Student: How does a nanobody grip a site that mixes greasy, acidic and basic side chains? The target is an Actinomycetes DUF3263 domain-containing protein: MTDRQILDLEALFWRTPGAKEDAIRGLGLDPVRYYQRLSQLLESETALSYNPVVVNRLRRIAGLDAVPRNVHLLDRLGVVPERP

The starting nanobody, numbered sequentially, is: QVQLVESGGGSVQAGGSLRLSCAASGNIDSLNLRGWFRQGPGKEREGVASIITPIDLTYYTDSVKGRFTISQDNAKNTIYLQMNSLKPEDTAMYFCAGDLEVSSGRLRASEYDYWGRGTQVTVSS

Backbone model:
């Protein structure tokens, strides 16, 4: 399963960026597609459940840790003024 | 404190098989890079096989490809080296090693901080 492999690889301590790229290729993954999929995974509830420490850290690094604060709250408040 | 303990060494005739085991114990619960090294008579220590345990990615030196297989049992924190089609040239003291970090030099001894005491493998012709 490629998604878990990506998250497990991100959880490791890589001494150099080259060591990480070698491991990505060693798993048979293309680095471009690897990072494209990683980007998608960082917004995934399933990925967050699998490894919240890694996902939250990577979200912070990528600037994705700012979930819109009031999206669900606005929906729940659901007050639709009667307007024309 | 980490301890690595090898077992499974011995004497075998050429063409035979042996399986080495290396159990890890101590306060560090993940050695994410683990490997097997060997040192033959009058030779320098060389990497044989390594594994990045969380992603099950393996590496081998060319002279053992197709004959040796590194594997793991994560529940026992143990790695194995299955050695088939053994040759007299495989005679050496075999060491297991581990490190918390993963580097490019996965078969380079200088990249490993933790070492076992070794187990002797002798292959007679």
């Amino acid at each position: 399963m490629t998604d878990r492999q990506i998250l497990d690889l991100e959880a490791l301590f890589w001494r150099t960026p080259g060591a990480k790229e070698d491991a990505i290729r060693g798993l048979g993954l293309d680095p471009v597609r690897y990072y494209q999929r990683l980007s998608q995974l960082l917004e995934s509830e399933t990925a967050l459940s699998y490894n919240p420490v890694v996902v939250n850290r990577l979200r912070r690094i990528a600037g994705l840790d700012a979930v819109p604060r009031n999206v669900h709250l606005l929906d729940r408040l659901g007050v639709v003024p009667e307007r024309p | 404190q980490v301890q690595l303990v090898e077992s499974g060494g011995g004497s075998v005739q050429a063409g035979g098989s042996l399986r080495l085991s290396c159990a890890a114990s101590g306060n560090i619960d993940s050695l994410n890079l683990r490997g097997w090294f060997r040192q033959g008579p009058g030779k320098e220590r060389e990497g044989v096989a390594s594994i990045i345990t969380p992603i099950d990615l393996t590496y081998y030196t060319d002279s053992v490809k197709g004959r040796f297989t590194i594997s793991q049992d994560n529940a026992k924190n143990t790695i194995y080296l299955q050695m088939n089609s053994l040759k007299p040239e495989d005679t050496a003291m075999y060491f297991c090693a581990g490190d918390l970090e993963v580097s490019s030099g996965r078969l380079r001894a200088s990249e490993y901080d933790y070492w076992g005491r070794g187990t002797q493998v002798t292959v007679s012709s």

Tutor: The site sets helical residues such as D8, D22 and L27 beside a loop running from L12 to T16. Structures and outcomes here are computed, so every binding effect is a prediction.

Student: Does S104E, in CDR3, strengthen or weaken the complex?

Tutor: Neither, by prediction, so the start remains the incumbent. Serine hydrogen-bonds to the target's A19 backbone. Glutamate instead lies against G18 and A19, near the like-charged D22, so gains and costs may cancel.

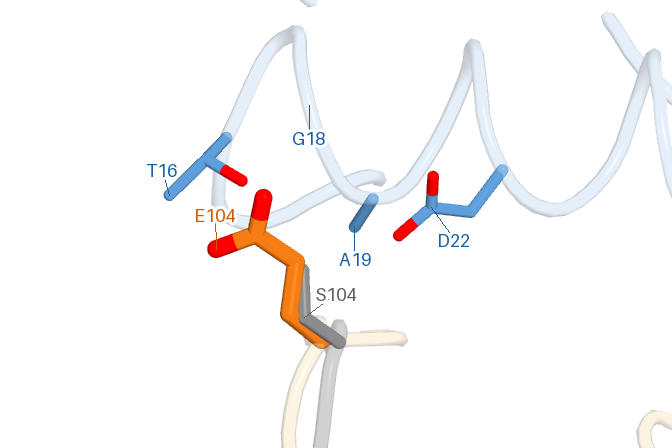
S104E beside target G18, A19 and D22, with the old side chain gray, the new orange and target residues blue. Throughout, dashed lines are the polar contacts of just the one model drawn; only those that persist from model to model count as bonds in the text.

Student: Is L100I/S103Y, with both changes in CDR3, predicted to bind less well?

Tutor: Yes, weaker binding is predicted. Position 100 loses its faint touch on target F13. Tyrosine rests on target R15 as serine does, but the binder's E111 loses its salt bridge to that arginine, a plausible cost.

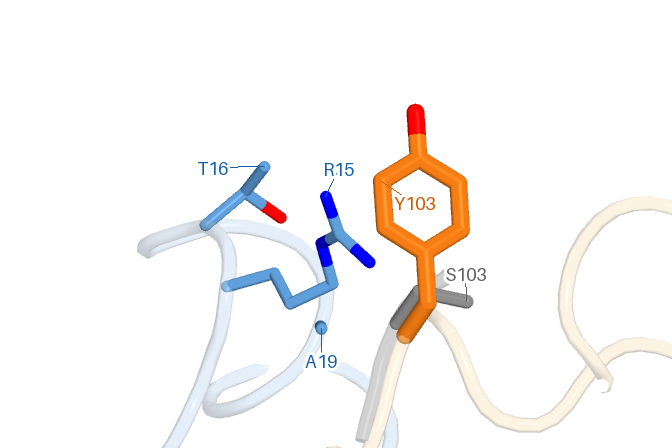
S103Y with target R15, T16 and A19.

Student: Would P54N/L57N, in CDR2, hurt the grip?

Tutor: Yes, severely, in the model. The incumbent's proline sits on target L12, and its leucine on A23, G26 and L27. The candidate has no reliable placement; small polar amides may cover these nonpolar surfaces poorly.

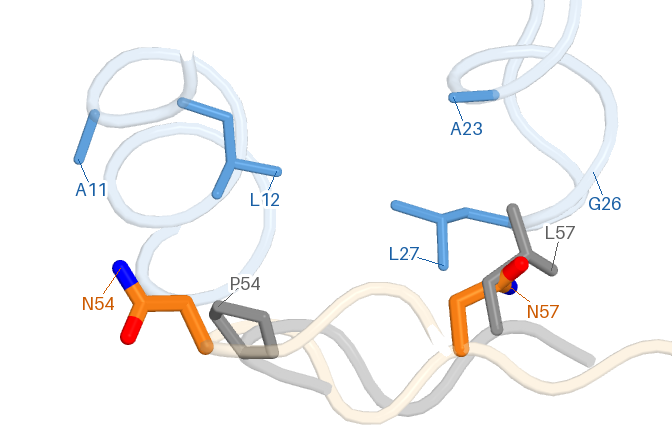
P54N/L57N with target L12, A23, G26 and L27.

Student: Does I55K/S104R undermine what the incumbent does well?

Tutor: Yes, predicted binding falls sharply, with no trustworthy arrangement. CDR2's I55 nestles against target D8, L9 and L12. A charge among those leucines could be costly, though arginine at 104 may share the blame.

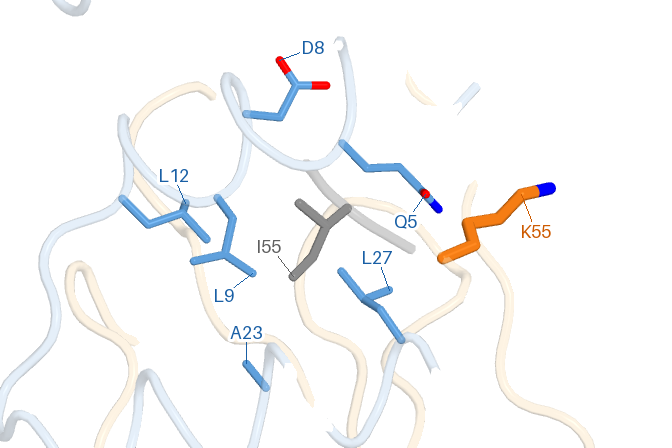
I55K laid onto the incumbent's pose, near target D8, L9 and L12.

Student: Does I55F/L57Y strengthen or weaken the complex?

Tutor: It is predicted to weaken it greatly, leaving the binding mode uncertain. Both aliphatic side chains fit against the target's helices, and one or both rings may be too bulky there.

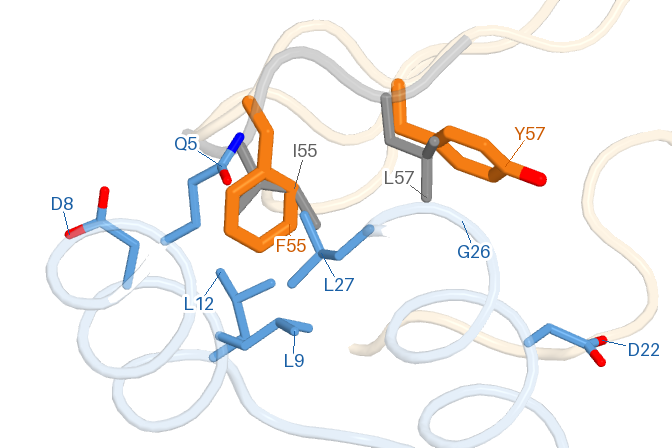
I55F/L57Y with target L9, L12, G26 and L27.

Student: Should we expect L57G to bind less well?

Tutor: Yes, it is expected to bind much less well, and no convincing pose emerges. Glycine removes the side chain covering target A23, G26 and L27, which suggests that this patch is an anchor.

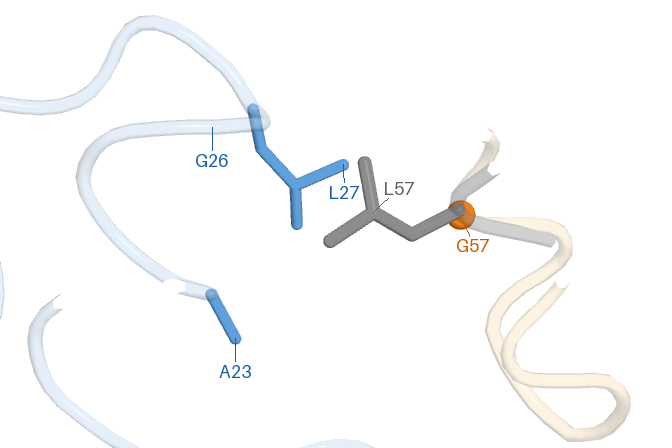
L57G with target A23, G26 and L27.

Student: Would I52D/S104T hurt the grip?

Tutor: Yes, a large loss is predicted, with no dependable placement. CDR2's I52 leans on target W14, where aspartate would put a charge against an aromatic ring. That seems the likelier culprit, but the milder S104T is not tested separately.

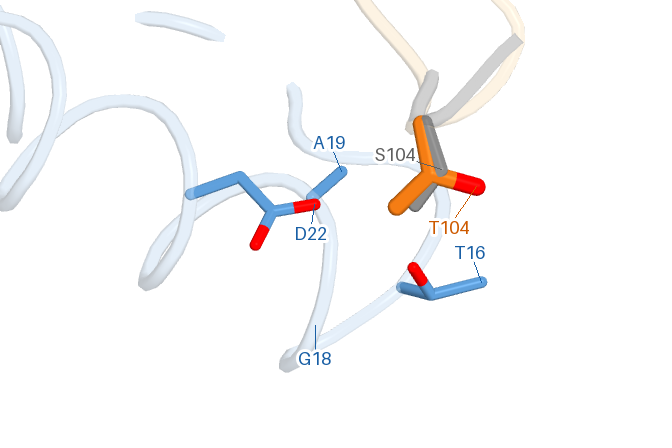
S104T laid onto the incumbent's pose, near target T16, G18, A19 and D22.

Student: Does D99W/S104W, in CDR3, undermine the incumbent?

Tutor: In the model, yes. W104 hydrogen-bonds to target T16 and covers G18, A19 and D22, while the binder's R106 gains a salt bridge to D22. But D99's salt bridge to target R15 disappears, and W99 finds no lasting contact. That loss may outweigh the gains.

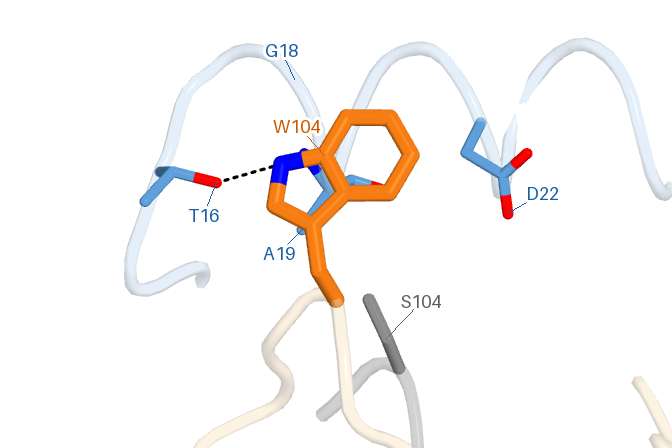
S104W with target T16, G18, A19 and D22.

Student: Does L100P/S104E strengthen or weaken the complex?

Tutor: It strengthens the predicted complex and becomes the incumbent. E104 again trades the hydrogen bond for packing on target G18 and A19. Since that alone is neutral, proline seems to matter, by itself or with glutamate. It only grazes target F13, as leucine does, so it may work by stiffening CDR3.

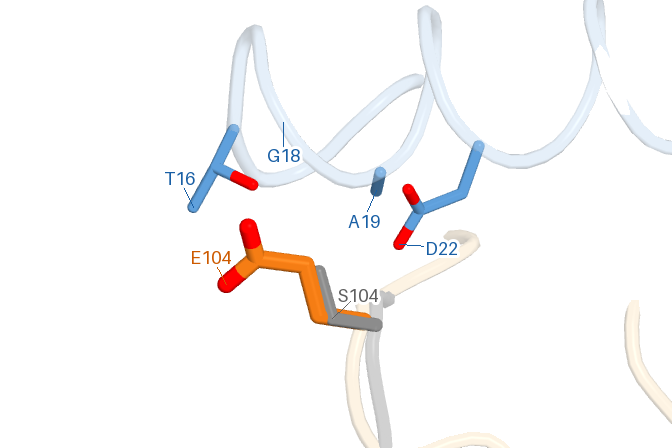
S104E with target G18, A19 and D22.

Student: Is weaker binding expected from E111M, in CDR3?

Tutor: Yes, that is the prediction. Glutamate forms a salt bridge with target R15, which methionine merely brushes. The binder's E101 gains packing on R15, apparently too little to replace the charge pairing.

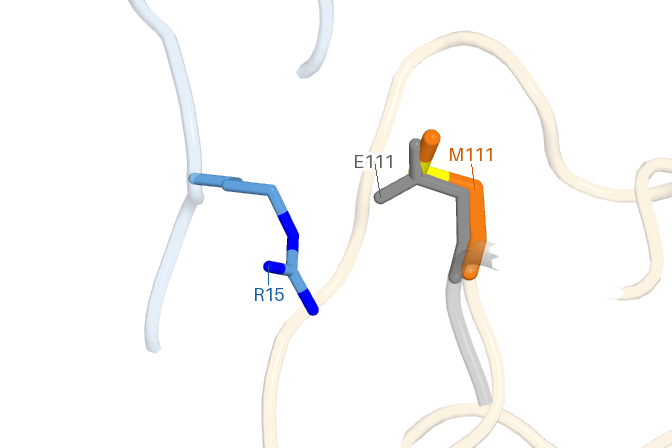
E111M with target R15.

Student: Would N32G/P54K hurt the grip?

Tutor: No, it should improve it, by prediction, and this candidate takes over. In CDR1, glycine gives up most of asparagine's contact with target L12. Lysine keeps proline's contact with L12 and adds A11, probably through its long hydrocarbon stem. Neither change can be credited alone.

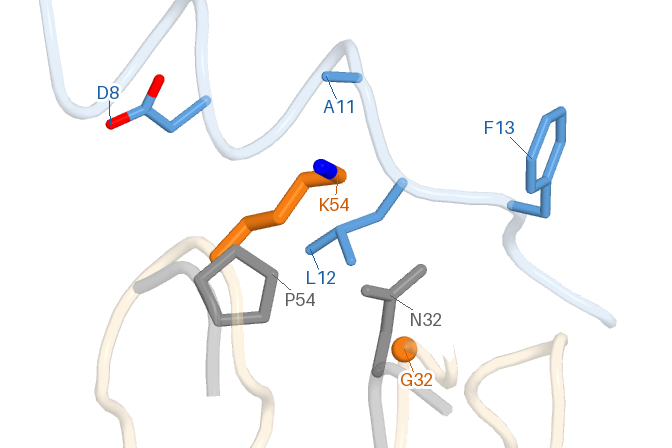
N32G/P54K with target D8, A11, L12 and F13.

Student: Does L57Q/S103G undermine the new incumbent?

Tutor: No, predicted binding keeps pace, and the incumbent stays. Glutamine packs against target A23 and G26 and hydrogen-bonds to A23's backbone, perhaps offsetting the contact with L27 that both it and the binder's I55 lose. G103 scarcely reaches target R15 and A19, and the binder's E104 no longer sits close to D22.

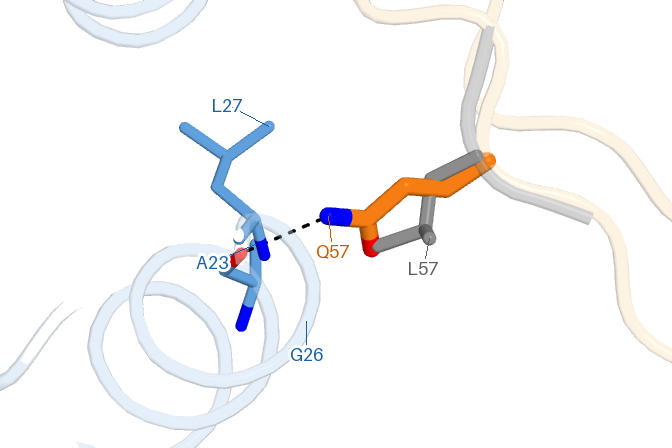
L57Q with target A23, G26 and L27.

Student: Does Y59F/V102S strengthen or weaken the complex?

Tutor: It weakens it drastically in the model, leaving no credible pose. CDR2's Y59 only skims target A23, whereas CDR3's V102 rests on W14 and makes backbone hydrogen bonds with F13 and R15. Serine retains those backbone groups, but may lack the nonpolar bulk to seat them. Y59F could also contribute.

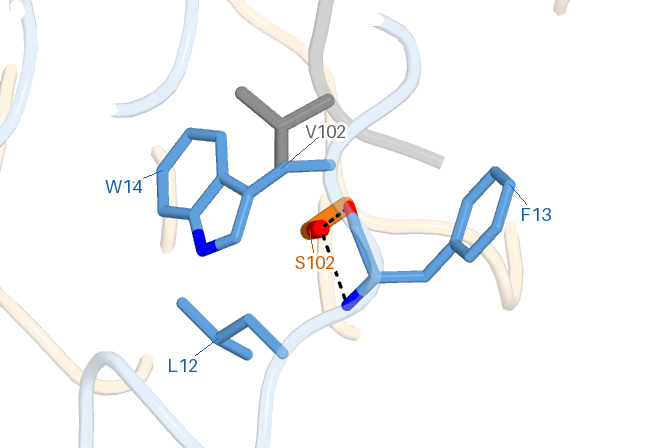
V102S with target L12, F13 and W14.

Student: Should we expect E101Q, in CDR3, to bind less well?

Tutor: No, comparable binding is expected, and it is not adopted. The salt bridge to target R15 becomes a hydrogen bond, with packing on F13 and R15. A neutral polar partner seems sufficient here.

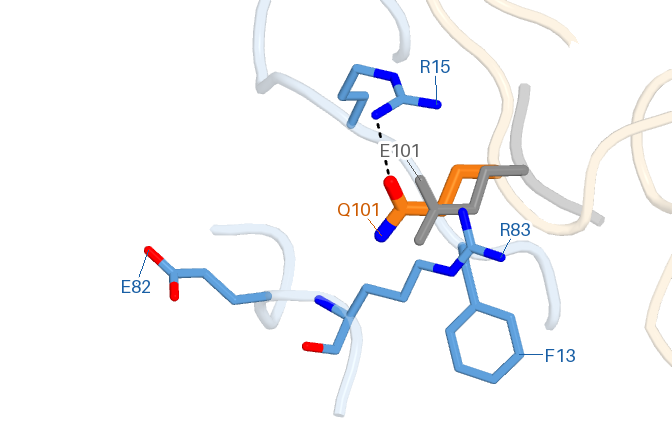
E101Q with target F13 and R15.

Student: Would L57V hurt the grip?

Tutor: Yes, it is predicted to loosen it. Valine keeps target G26 and L27 but misses A23, and the binder's K54 loses target A11. Alongside the glycine and glutamine candidates, this suggests that reach matters at 57, beyond greasiness alone.

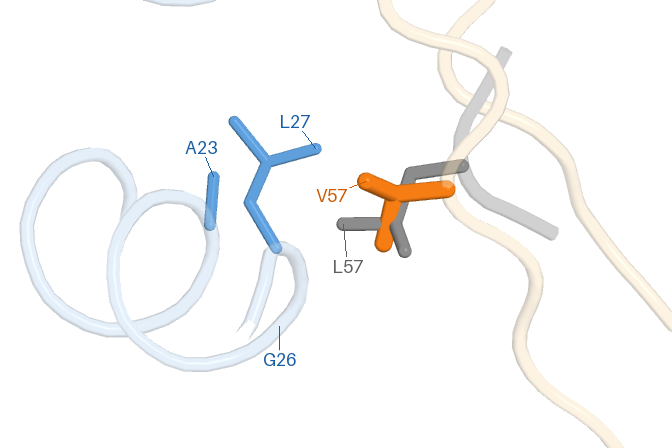
L57V with target A23, G26 and L27.

Student: Does T53P, in CDR2, undermine the incumbent?

Tutor: No, it builds on it in the predictions and is kept. Neither threonine nor proline touches the target consistently, but neighboring K54 now also packs against target D8. Proline may hold the loop in a more suitable shape.

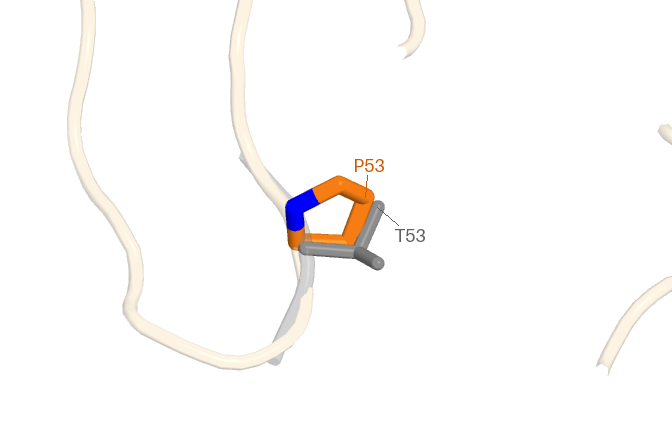
T53P, with no target residue close enough to be drawn.

Student: Which design comes out best?

Tutor: The one carrying N32G/T53P/P54K/L100P/S104E, with a confidently modelled interface and far better predicted binding than the start: QVQLVESGGGSVQAGGSLRLSCAASGNIDSLGLRGWFRQGPGKEREGVASIIPKIDLTYYTDSVKGRFTISQDNAKNTIYLQMNSLKPEDTAMYFCAGDPEVSEGRLRASEYDYWGRGTQVTVSS

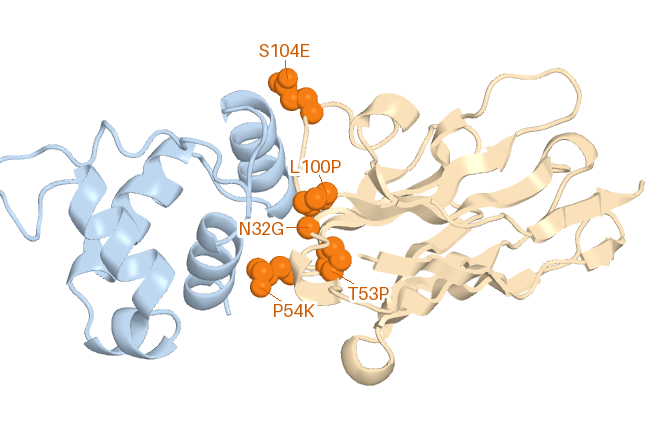
The final complex, with the target pale blue, the binder pale orange and changed side chains as orange spheres.

Student: So what does this target want from a binder?

Tutor: The predictions favor aliphatic side chains on its nonpolar surfaces: the binder's I52 and V102 on W14, I55 on L9 and L12, and L57 across A23, G26 and L27. Glutamine also appears workable at 57, at least with S103G.

They favor acidic partners for target R15, clearly at binder position 111 and probably at 99, while 101 accepts glutamine. In the best design, K54 lies along target D8, A11 and L12, R106 pairs with D22, and prolines at 53 and 100 may shape the loops.

They argue against shortening L57 or removing E111's charge. Less certainly, since these come from paired changes, they disfavor charges at 52 or 55, aromatic rings at 55 or 57, and a small polar residue at 102.